Target, a bacterial YlxP-like protein: MIVGLCRVELRVPMSQSLKNKRGVLKSMINRIKNRFNVSISEVAKHDDLKLASLGIVTVSCDRIYVEKLLNKVLDYIEANYIEVQLLDESIEFI

Starting antibody Fv: VH: EVQLVESGGGLVQPGGSLRLSCAASGFTLESFIMNWVRQAPGKGLEWVGQILKKSEGGTTHYAESVKGRFTISRDDSKNSLYLQMNSLKTEDTAVYYCARPGRLPYLGLKYWGQGTTVTVSS VL: DIVMTQTPLSLSVTPGQPASISCKSSQSLLNSDGYSGLNWVLQKPGQSPQRLIYEASRRSSGVPDRFSGSGSGTDFTLKISRVEAEDVGVYYCMQSYSLPTFGQGTKLEIK

Predicted starting complex, target first:
């Protein structure tokens, strides 16, 4: 059993309020859940006007599959959410 | 896990040629600008050049010290980056690193390979 | 080209004591979003470089919180609140505002 954990640091640079940031993130998170077999949540920086930390997890018996899936989620965010900047990410396997 | 593995270094005479390779794993090379950086013995880091994503035209840029002699290329289907070095000089003696930035071009160079050594000597 | 100037070039520090390294750029690194394209890179003895700080003040994943970066525009500082033996190496500032350029490096040694 392989568990993949992806930590993401992102910014919504045009955000003008916490409501605006949270609306962008909620929409994005819901679309990711619908497209990819992952669990995803905002896990830190909830009160920052522009910054957010996300956690993304998935499980499989195939490490290469897990790594590719998590990278596809990151590629999807970059390609489809111009309002969001991916600042940093890390993937680890448990 | 992201890994960058350089290869192809060695001993070459001045005026010679050498081709370096960088094998990427743990990410899709196609999604990133890629860089070469070098370090002469006992010296600091020197940026050599970059190649943009194919989706952005695949344009290359070079440090003035290597322009016209070095050529960067990528093969996204093999997840590999290359540095062709021609008309080598003793000043090109260095450890050569490939490096991947963050997902925005101005987020520095996040991942670095272990380097491959090029020695240009008669 | 954007010239990056580091001071000091060498630093000897007693374990547990703070350290500070300055970096100045020949032109502003402030992008249109209001963030500076200034990074700090550490090369430990016998190892490849590693990114410590990006956007002047943001720590890369896995970097201890005793490292902090500050500054904007042209003047930047890296601070280590308590130096440990594992912190020895050469520290480079690097701009990624345009085509990358590096400072000369600052060698940190334990005294």
């Amino acid at each position: 059993m392989i568990v993949g954990l992806c930590r993401v640091e992102l910014r919504v640079p045009m955000s003008q309020s916490l409501k605006n940031k949270r609306g962008v993130l909620k929409s994005m998170i819901n679309r990711i859940k619908n497209r990819f077999n992952v669990s995803i949540s905002e896990v830190a920086k909830h009160d920052d006007l522009k910054l957010a930390s996300l956690g993304i997890v998935t499980v499989s018996c195939d490490r290469i599959y897990v790594e590719k899936l998590l990278n596809k989620v990151l590629d999807y965010i970059e390609a489809n959410y111009i309002e969001v900047q991916l600042l940093d990410e890390s993937i680890e396997f448990i | 896990e992201v890994q960058l593995v350089e290869s192809g270094g060695g001993l070459v005479q001045p005026g010679g040629s050498l081709r370096l390779s960088c094998a990427a794993s743990g990410f899709t090379l196609e999604s990133f600008i890629m860089n070469w950086v070098r370090q002469a013995p006992g010296k600091g880091l020197e940026w050599v050049g970059q190649i943009l994503k194919k989706s952005e035209g695949g344009t290359t840029h070079y440090a003035e010290s290597v322009k016209g002699r070095f050529t960067i290329s990528r093969d996204d289907s093999k997840n590999s980056l290359y540095l062709q070095m021609n008309s080598l000089k003793t000043e090109d003696t260095a450890v050569y690193y490939c490096a991947r930035p963050g997902r925005l071009p101005y987020l520095g160079l996040k991942y670095w390979g272990q380097g491959t050594t090029v020695t240009v000597s008669s | 080209d954007i010239v990056m100037t580091q001071t000091p070039l060498s630093l000897s520090v007693t374990p547990g004591q703070p350290a500070s390294i300055s970096c100045k750029s020949s032109q502003s690194l402030l992008n249109s979003d209001g963030y500076s394209g200034l990074n700090w890179v550490l090369q430990k003895p016998g190892q490849s470089p590693q990114r410590l700080i990006y956007e002047a003040s943001r720590r890369s994943s896995g970097v201890p919180d005793r490292f902090s970066g500050s500054g904007s525009g042209t003047d930047f500082t890296l601070k280590i609140s308590r130096v440990e033996a594992e912190d020895v190496g050469v520290y480079y500032c690097m701009q990624s505002y345009s085509l990358p350029t590096f400072g000369q490096g600052t060698k940190l040694e334990i005294k």

H: and L: mark heavy- and light-chain residues, numbered sequentially along each chain, and unprefixed residues belong to the target. All structures and effects on binding described here were predicted by computation, and none was measured in a laboratory.

The site combined a helix bearing Asp75 and Glu78 with a strand running from Gln85 to Ser90 and, on another strand, Arg11. Leucines lay among its many acidic side chains. Each variant was compared with the parent sequence, meaning the best design so far.

Variant 1 placed valine at H:Thr28, serine at H:Tyr106 and glutamate at L:Tyr35, and was far inferior by the score. The glutamate kept the tyrosine's packing against Arg11 and added a salt bridge, while the valine grazed Asn71 instead of Asp75 and the serine lost a faint contact with Gln85. Elsewhere, the H:Gly26 backbone hydrogen bond to Asn71 disappeared, as did some light-chain packing on Asp88 and Leu51. These losses may have outweighed the new charge pair.

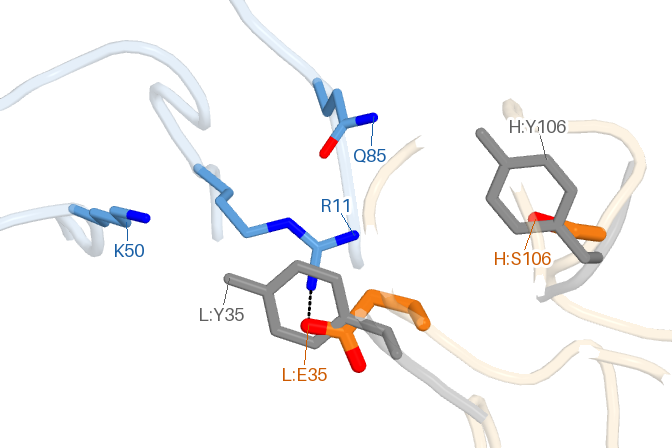
Glutamate at L:Tyr35 and serine at H:Tyr106, with old side chains gray, new ones orange, and target residues Arg11, Lys50 and Gln85 blue. Only one of the repeated predictions is pictured each time, with dashes for its possible hydrogen bonds; the discussion ignores those that don't recur across predictions.

With asparagine in place of both H:Lys110 and L:Arg58, variant 2 scored as far inferior. The CDR-H3 lysine had formed salt bridges with Asp88 and Glu89, and the CDR-L2 arginine had rested against Leu51 and Leu87. No reliable binding arrangement emerged, perhaps because short, neutral asparagine could fill neither role.

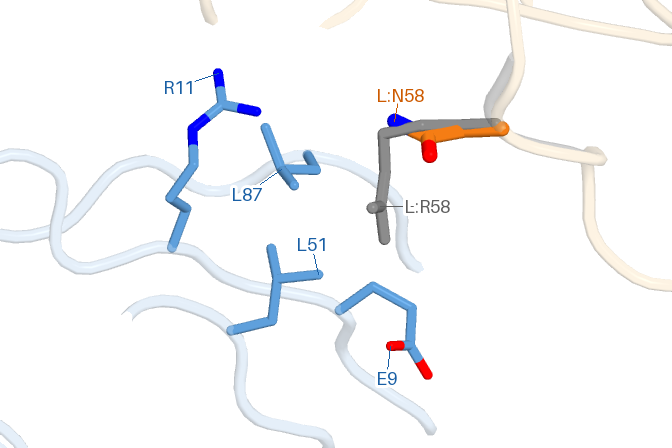
Asparagine at L:Arg58, overlaid on the parent complex beside Glu9, Arg11, Leu51 and Leu87.

Variant 3 carried serine in place of H:Arg103 and histidine in place of L:Tyr35, and the score judged it far inferior. The CDR-H3 arginine had paired with Asp75 and Glu78 while lying against Leu74 and Leu86. Serine offers neither that charge nor that reach, although the change beside Arg11 may also have mattered. The modelled complex was too uncertain to show new contacts.

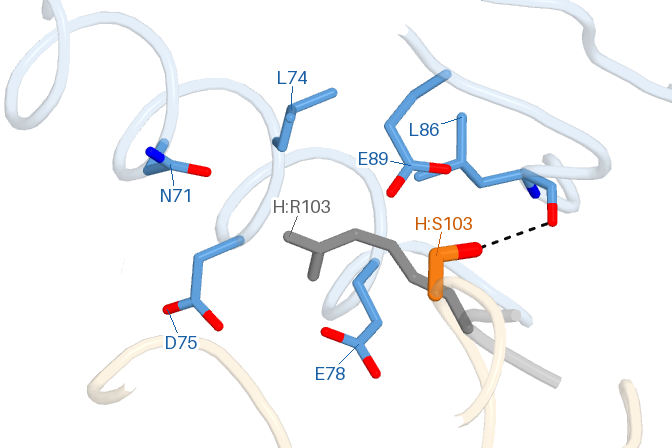
Serine at H:Arg103, with Leu74, Asp75, Glu78 and Leu86.

Arginine at H:Lys53, aspartate at H:Lys110 and serine at L:Asp33 made variant 4 far inferior by the score. The antibody could not be placed with confidence. Arginine preserved the charge that had paired with Glu78, and L:Asp33 had only brushed Gln85, so the likeliest cause was an acid replacing the lysine that faced Asp88 and Glu89.

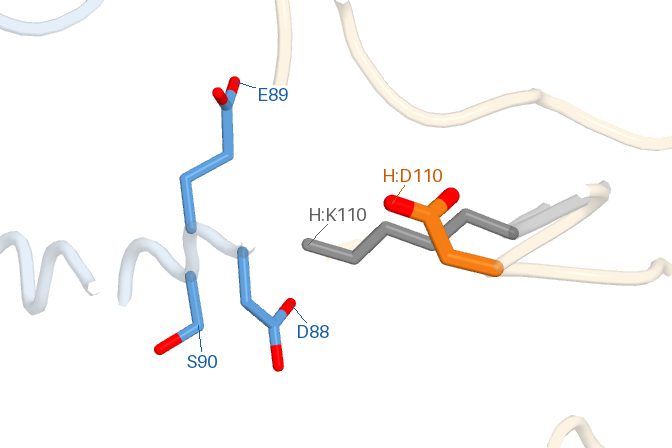
Aspartate at H:Lys110, with Asp88, Glu89 and Ser90.

Variant 5 combined asparagine at H:Leu104, phenylalanine at L:Tyr35 and histidine at L:Arg58, and was inferior by the score. Asparagine traded packing on Gln85 for a hydrogen bond to the Leu86 backbone, and phenylalanine stayed against Arg11. The shorter histidine lost Leu87 and scarcely reached Leu51. H:Arg103 gained contacts with Asn71 and Glu89, but H:Lys53 lost its salt bridge to Glu78, and the gains apparently fell short.

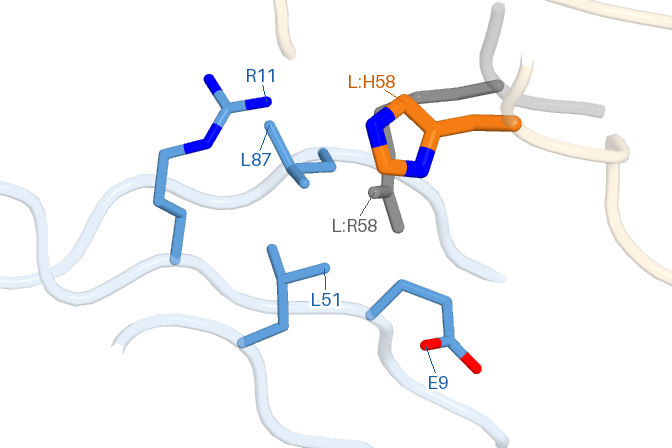
Histidine at L:Arg58, with Glu9, Arg11, Leu51 and Leu87.

A single substitution, alanine in place of L:Ser60, left variant 6 inferior by the score. This CDR-L2 serine had only skimmed Asp88, and alanine made no lasting contact. Yet L:Tyr54 and the L:Ser61 backbone both lost their hold on Asp88, and L:Arg58 left Leu51, though H:Arg103 again gained Asn71 and Glu89. The hydroxyl may have helped position its neighbours.

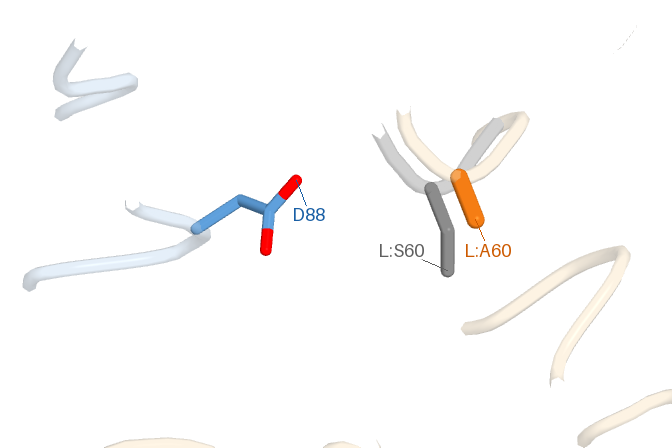
Alanine at L:Ser60, with Asp88.

In variant 7, lysine replaced H:Arg103, isoleucine replaced H:Leu104 and aspartate replaced L:Tyr54, for a far inferior score. No dependable complex was obtained. The framework tyrosine had covered Leu87 and Asp88, where aspartate would remove a ring and bring like charges together. Lysine also lacks arginine's broad hydrogen-bonding head, so the blame could not be assigned to one substitution.

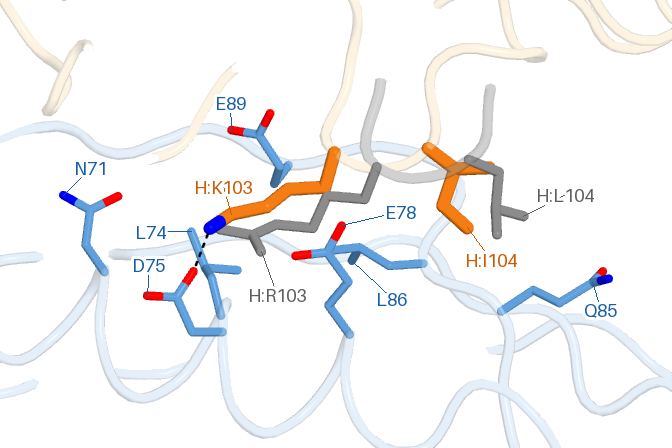
Lysine at H:Arg103 and isoleucine at H:Leu104, with Asp75, Glu78, Gln85 and Leu86.

Variant 8, with histidine in place of H:Arg100 and isoleucine in place of H:Leu107, proved far inferior by the score. These CDR-H3 residues had supplied a salt bridge to Glu89 and packing against Leu87. Mostly neutral histidine would weaken the first, and isoleucine's different branching might disturb the second, but the prediction was too uncertain to confirm either.

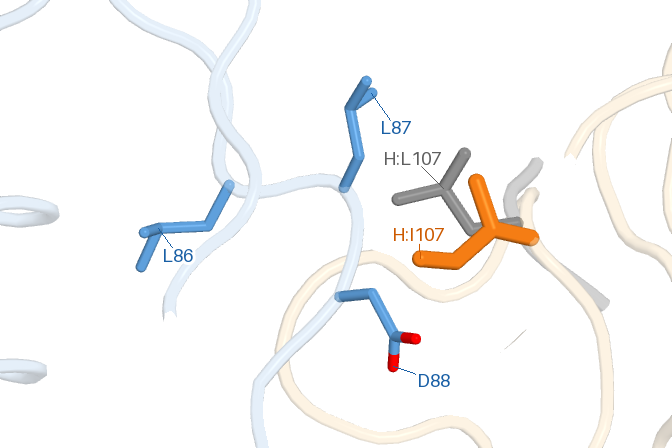
Isoleucine at H:Leu107, with Leu86, Leu87 and Asp88.

Aspartate in place of L:Ser36 left variant 9 about level with the parent sequence. Neither side chain at this CDR-L1 position engaged the target consistently, and the substitution was not kept.

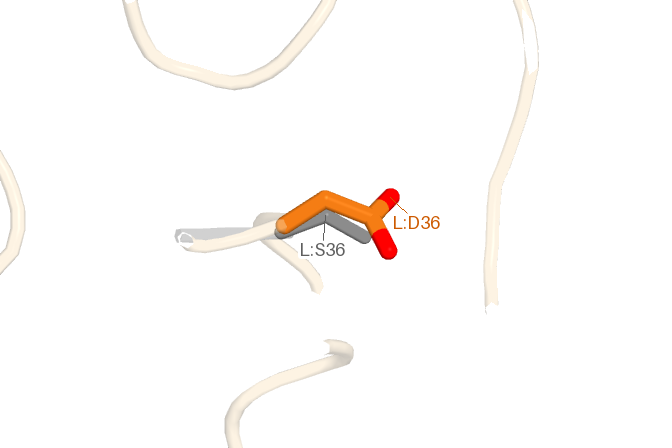
Aspartate at L:Ser36, with no target residue near enough to draw.

Variant 10 introduced arginine at L:Tyr54 and glutamine at L:Arg58, and by the score it was far inferior. Both original residues had leaned on Leu87. Although arginine might seem suited to nearby Asp88, no convincing complex formed in the model, suggesting that this patch depended on packing as well as charge.

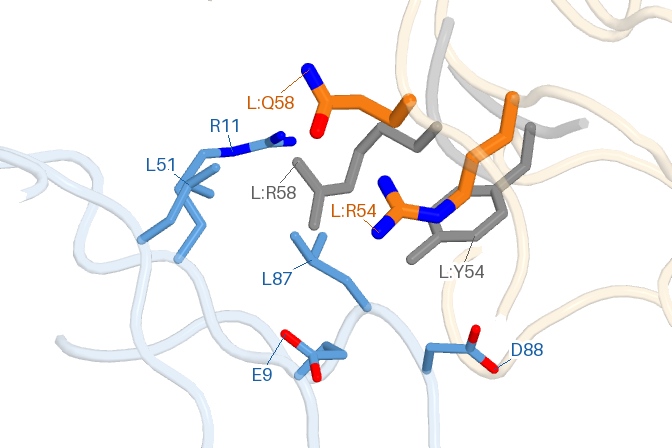
Arginine at L:Tyr54 and glutamine at L:Arg58, with Arg11, Leu51, Leu87 and Asp88.

Variant 11 introduced asparagine at H:Ser31, tryptophan at H:Ile33 and lysine at H:Leu52, and was superior by the score. The CDR-H1 serine had hardly reached Asp75 and Glu78, whereas the longer amide hydrogen-bonded to Asp75. The other two positions made no stable target contact before or after, and H:Lys53 lost its bridge to Glu78. The new bond plausibly helped, though its effect was not isolated. All three substitutions entered the parent sequence.

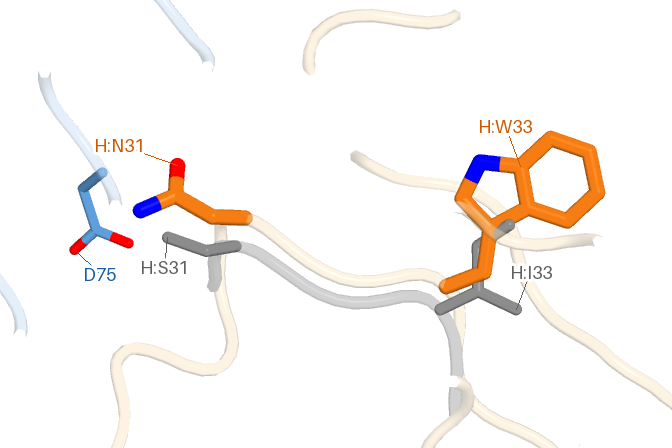
Asparagine at H:Ser31 and tryptophan at H:Ile33, with Asp75.

Serine in place of H:Thr28 and threonine in place of H:Pro105 gave variant 12 a far inferior score. A marginal contact between H:Thr28 and Asp75 vanished, along with the hydrogen bond from L:Ser61 to Ser90, which hardly explained so large a drop. Neither residue at H:105 held the target, but proline may have shaped CDR-H3.

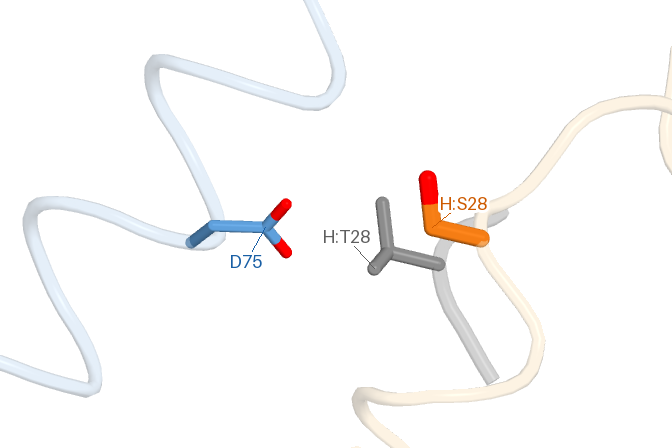
Serine at H:Thr28, with Asp75.

Variant 13 had threonine at H:Gly26, asparagine at L:Tyr54 and leucine at L:Arg58, and ranked as far inferior. Its position on the target was unresolved. The glycine backbone had bonded to Asn71 and both light-chain residues had packed against Leu87, so the helix and strand contacts may have suffered together.

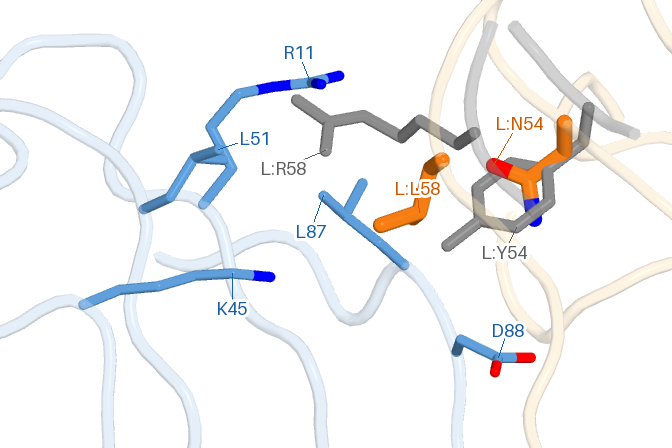
Leucine at L:Arg58 and asparagine at L:Tyr54, with Arg11, Leu51, Leu87 and Asp88.

Isoleucine in place of H:Arg103, alone, made variant 14 far inferior by the score. Isoleucine packed against Leu86 and Glu89 but gave up the salt bridges to Asp75 and Glu78, the hydrogen bond to Asn71 and the contact with Leu74. L:Ser61 also lost its bond to Ser90. Hydrophobic bulk seemed a poor substitute for a long cation among these acids.

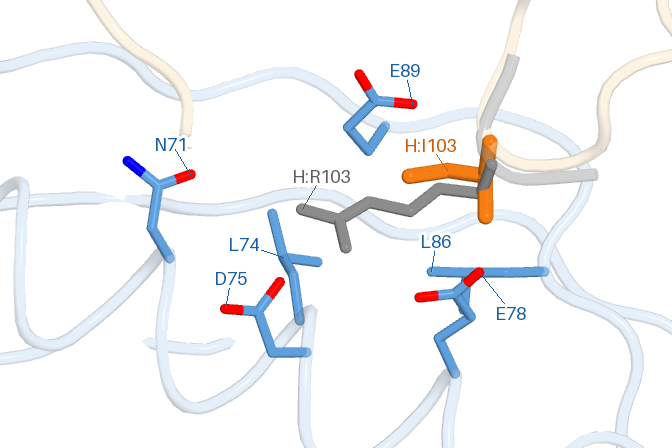
Isoleucine at H:Arg103, with Asn71, Leu74, Asp75, Glu78, Leu86 and Glu89.

With valine in place of L:Leu30 and glutamate in place of L:Asp33, variant 15 scored as superior. Glutamate hydrogen-bonded to Gln85, which aspartate had only brushed, probably because of its extra methylene. Neither leucine nor valine contacted the target steadily, though an effect within CDR-L1 remained possible. Both substitutions were carried forward.

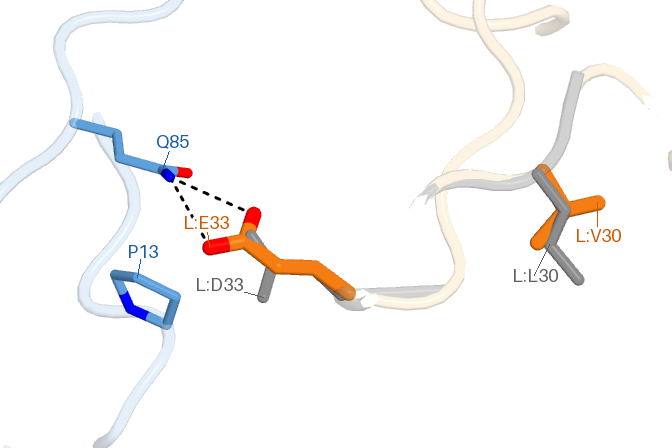
Glutamate at L:Asp33 and valine at L:Leu30, with Pro13 and Gln85.

Variant 16 put proline in place of H:Leu109, was superior by the score and was kept. Neither residue had a persistent target contact, but Glu89 lost its salt bridge with H:Lys110 and gained one with H:Arg103. Proline restricts the backbone and may have settled CDR-H3 into a more suitable shape.

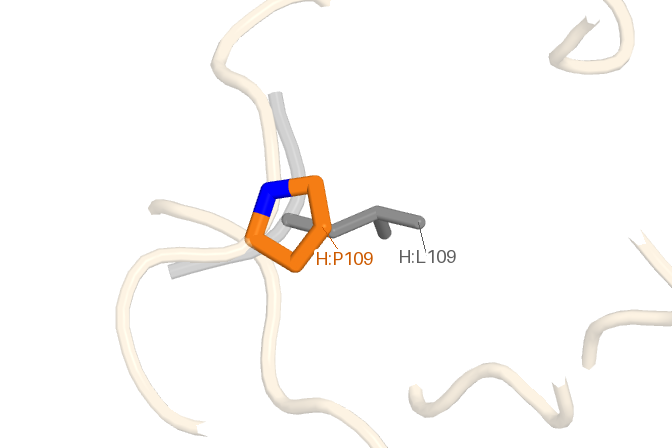
Proline at H:Leu109, with no target residue near enough to draw.

The best design overall, far superior to the start by the score, was variant 16: VH: EVQLVESGGGLVQPGGSLRLSCAASGFTLENFWMNWVRQAPGKGLEWVGQIKKKSEGGTTHYAESVKGRFTISRDDSKNSLYLQMNSLKTEDTAVYYCARPGRLPYLGPKYWGQGTTVTVSS VL: DIVMTQTPLSLSVTPGQPASISCKSSQSLVNSEGYSGLNWVLQKPGQSPQRLIYEASRRSSGVPDRFSGSGSGTDFTLKISRVEAEDVGVYYCMQSYSLPTFGQGTKLEIK

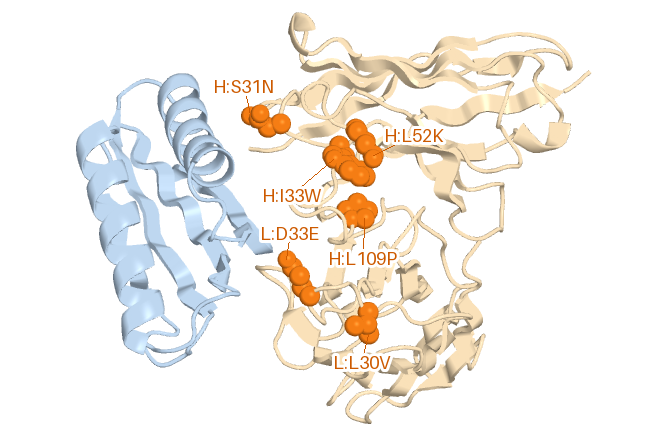
The whole final complex, with the target pale blue, the binder pale orange and side chains that differ from the start as orange spheres.

Its confidently modelled interface once more paired H:Lys53 with Glu78, and included hydrogen bonds from H:Tyr106 and L:Tyr35 to Arg11.

The predictions favored long, positive side chains facing the target's acids. The clearest case was H:Arg103, reaching Asp75, Glu78 and Glu89, supported by H:Arg100 at Glu89 and by H:Lys110 and L:Arg51 at Asp88. Around Leu87 they favored the ring of L:Tyr54, the aliphatic H:Leu107 and the long L:Arg58, despite its like charge near Arg11, although these were changed only in combinations. Arg11 itself was met by tyrosines and the acidic L:Glu55. Gains in predicted binding accompanied polar residues long enough to hydrogen-bond, H:Asn31 and L:Glu33, and proline at H:109. The predictions argued against removing or reversing the CDR-H3 positive charges, shrinking the side chains over Leu87, or treating a lightly contacting residue such as L:Ser60 as dispensable.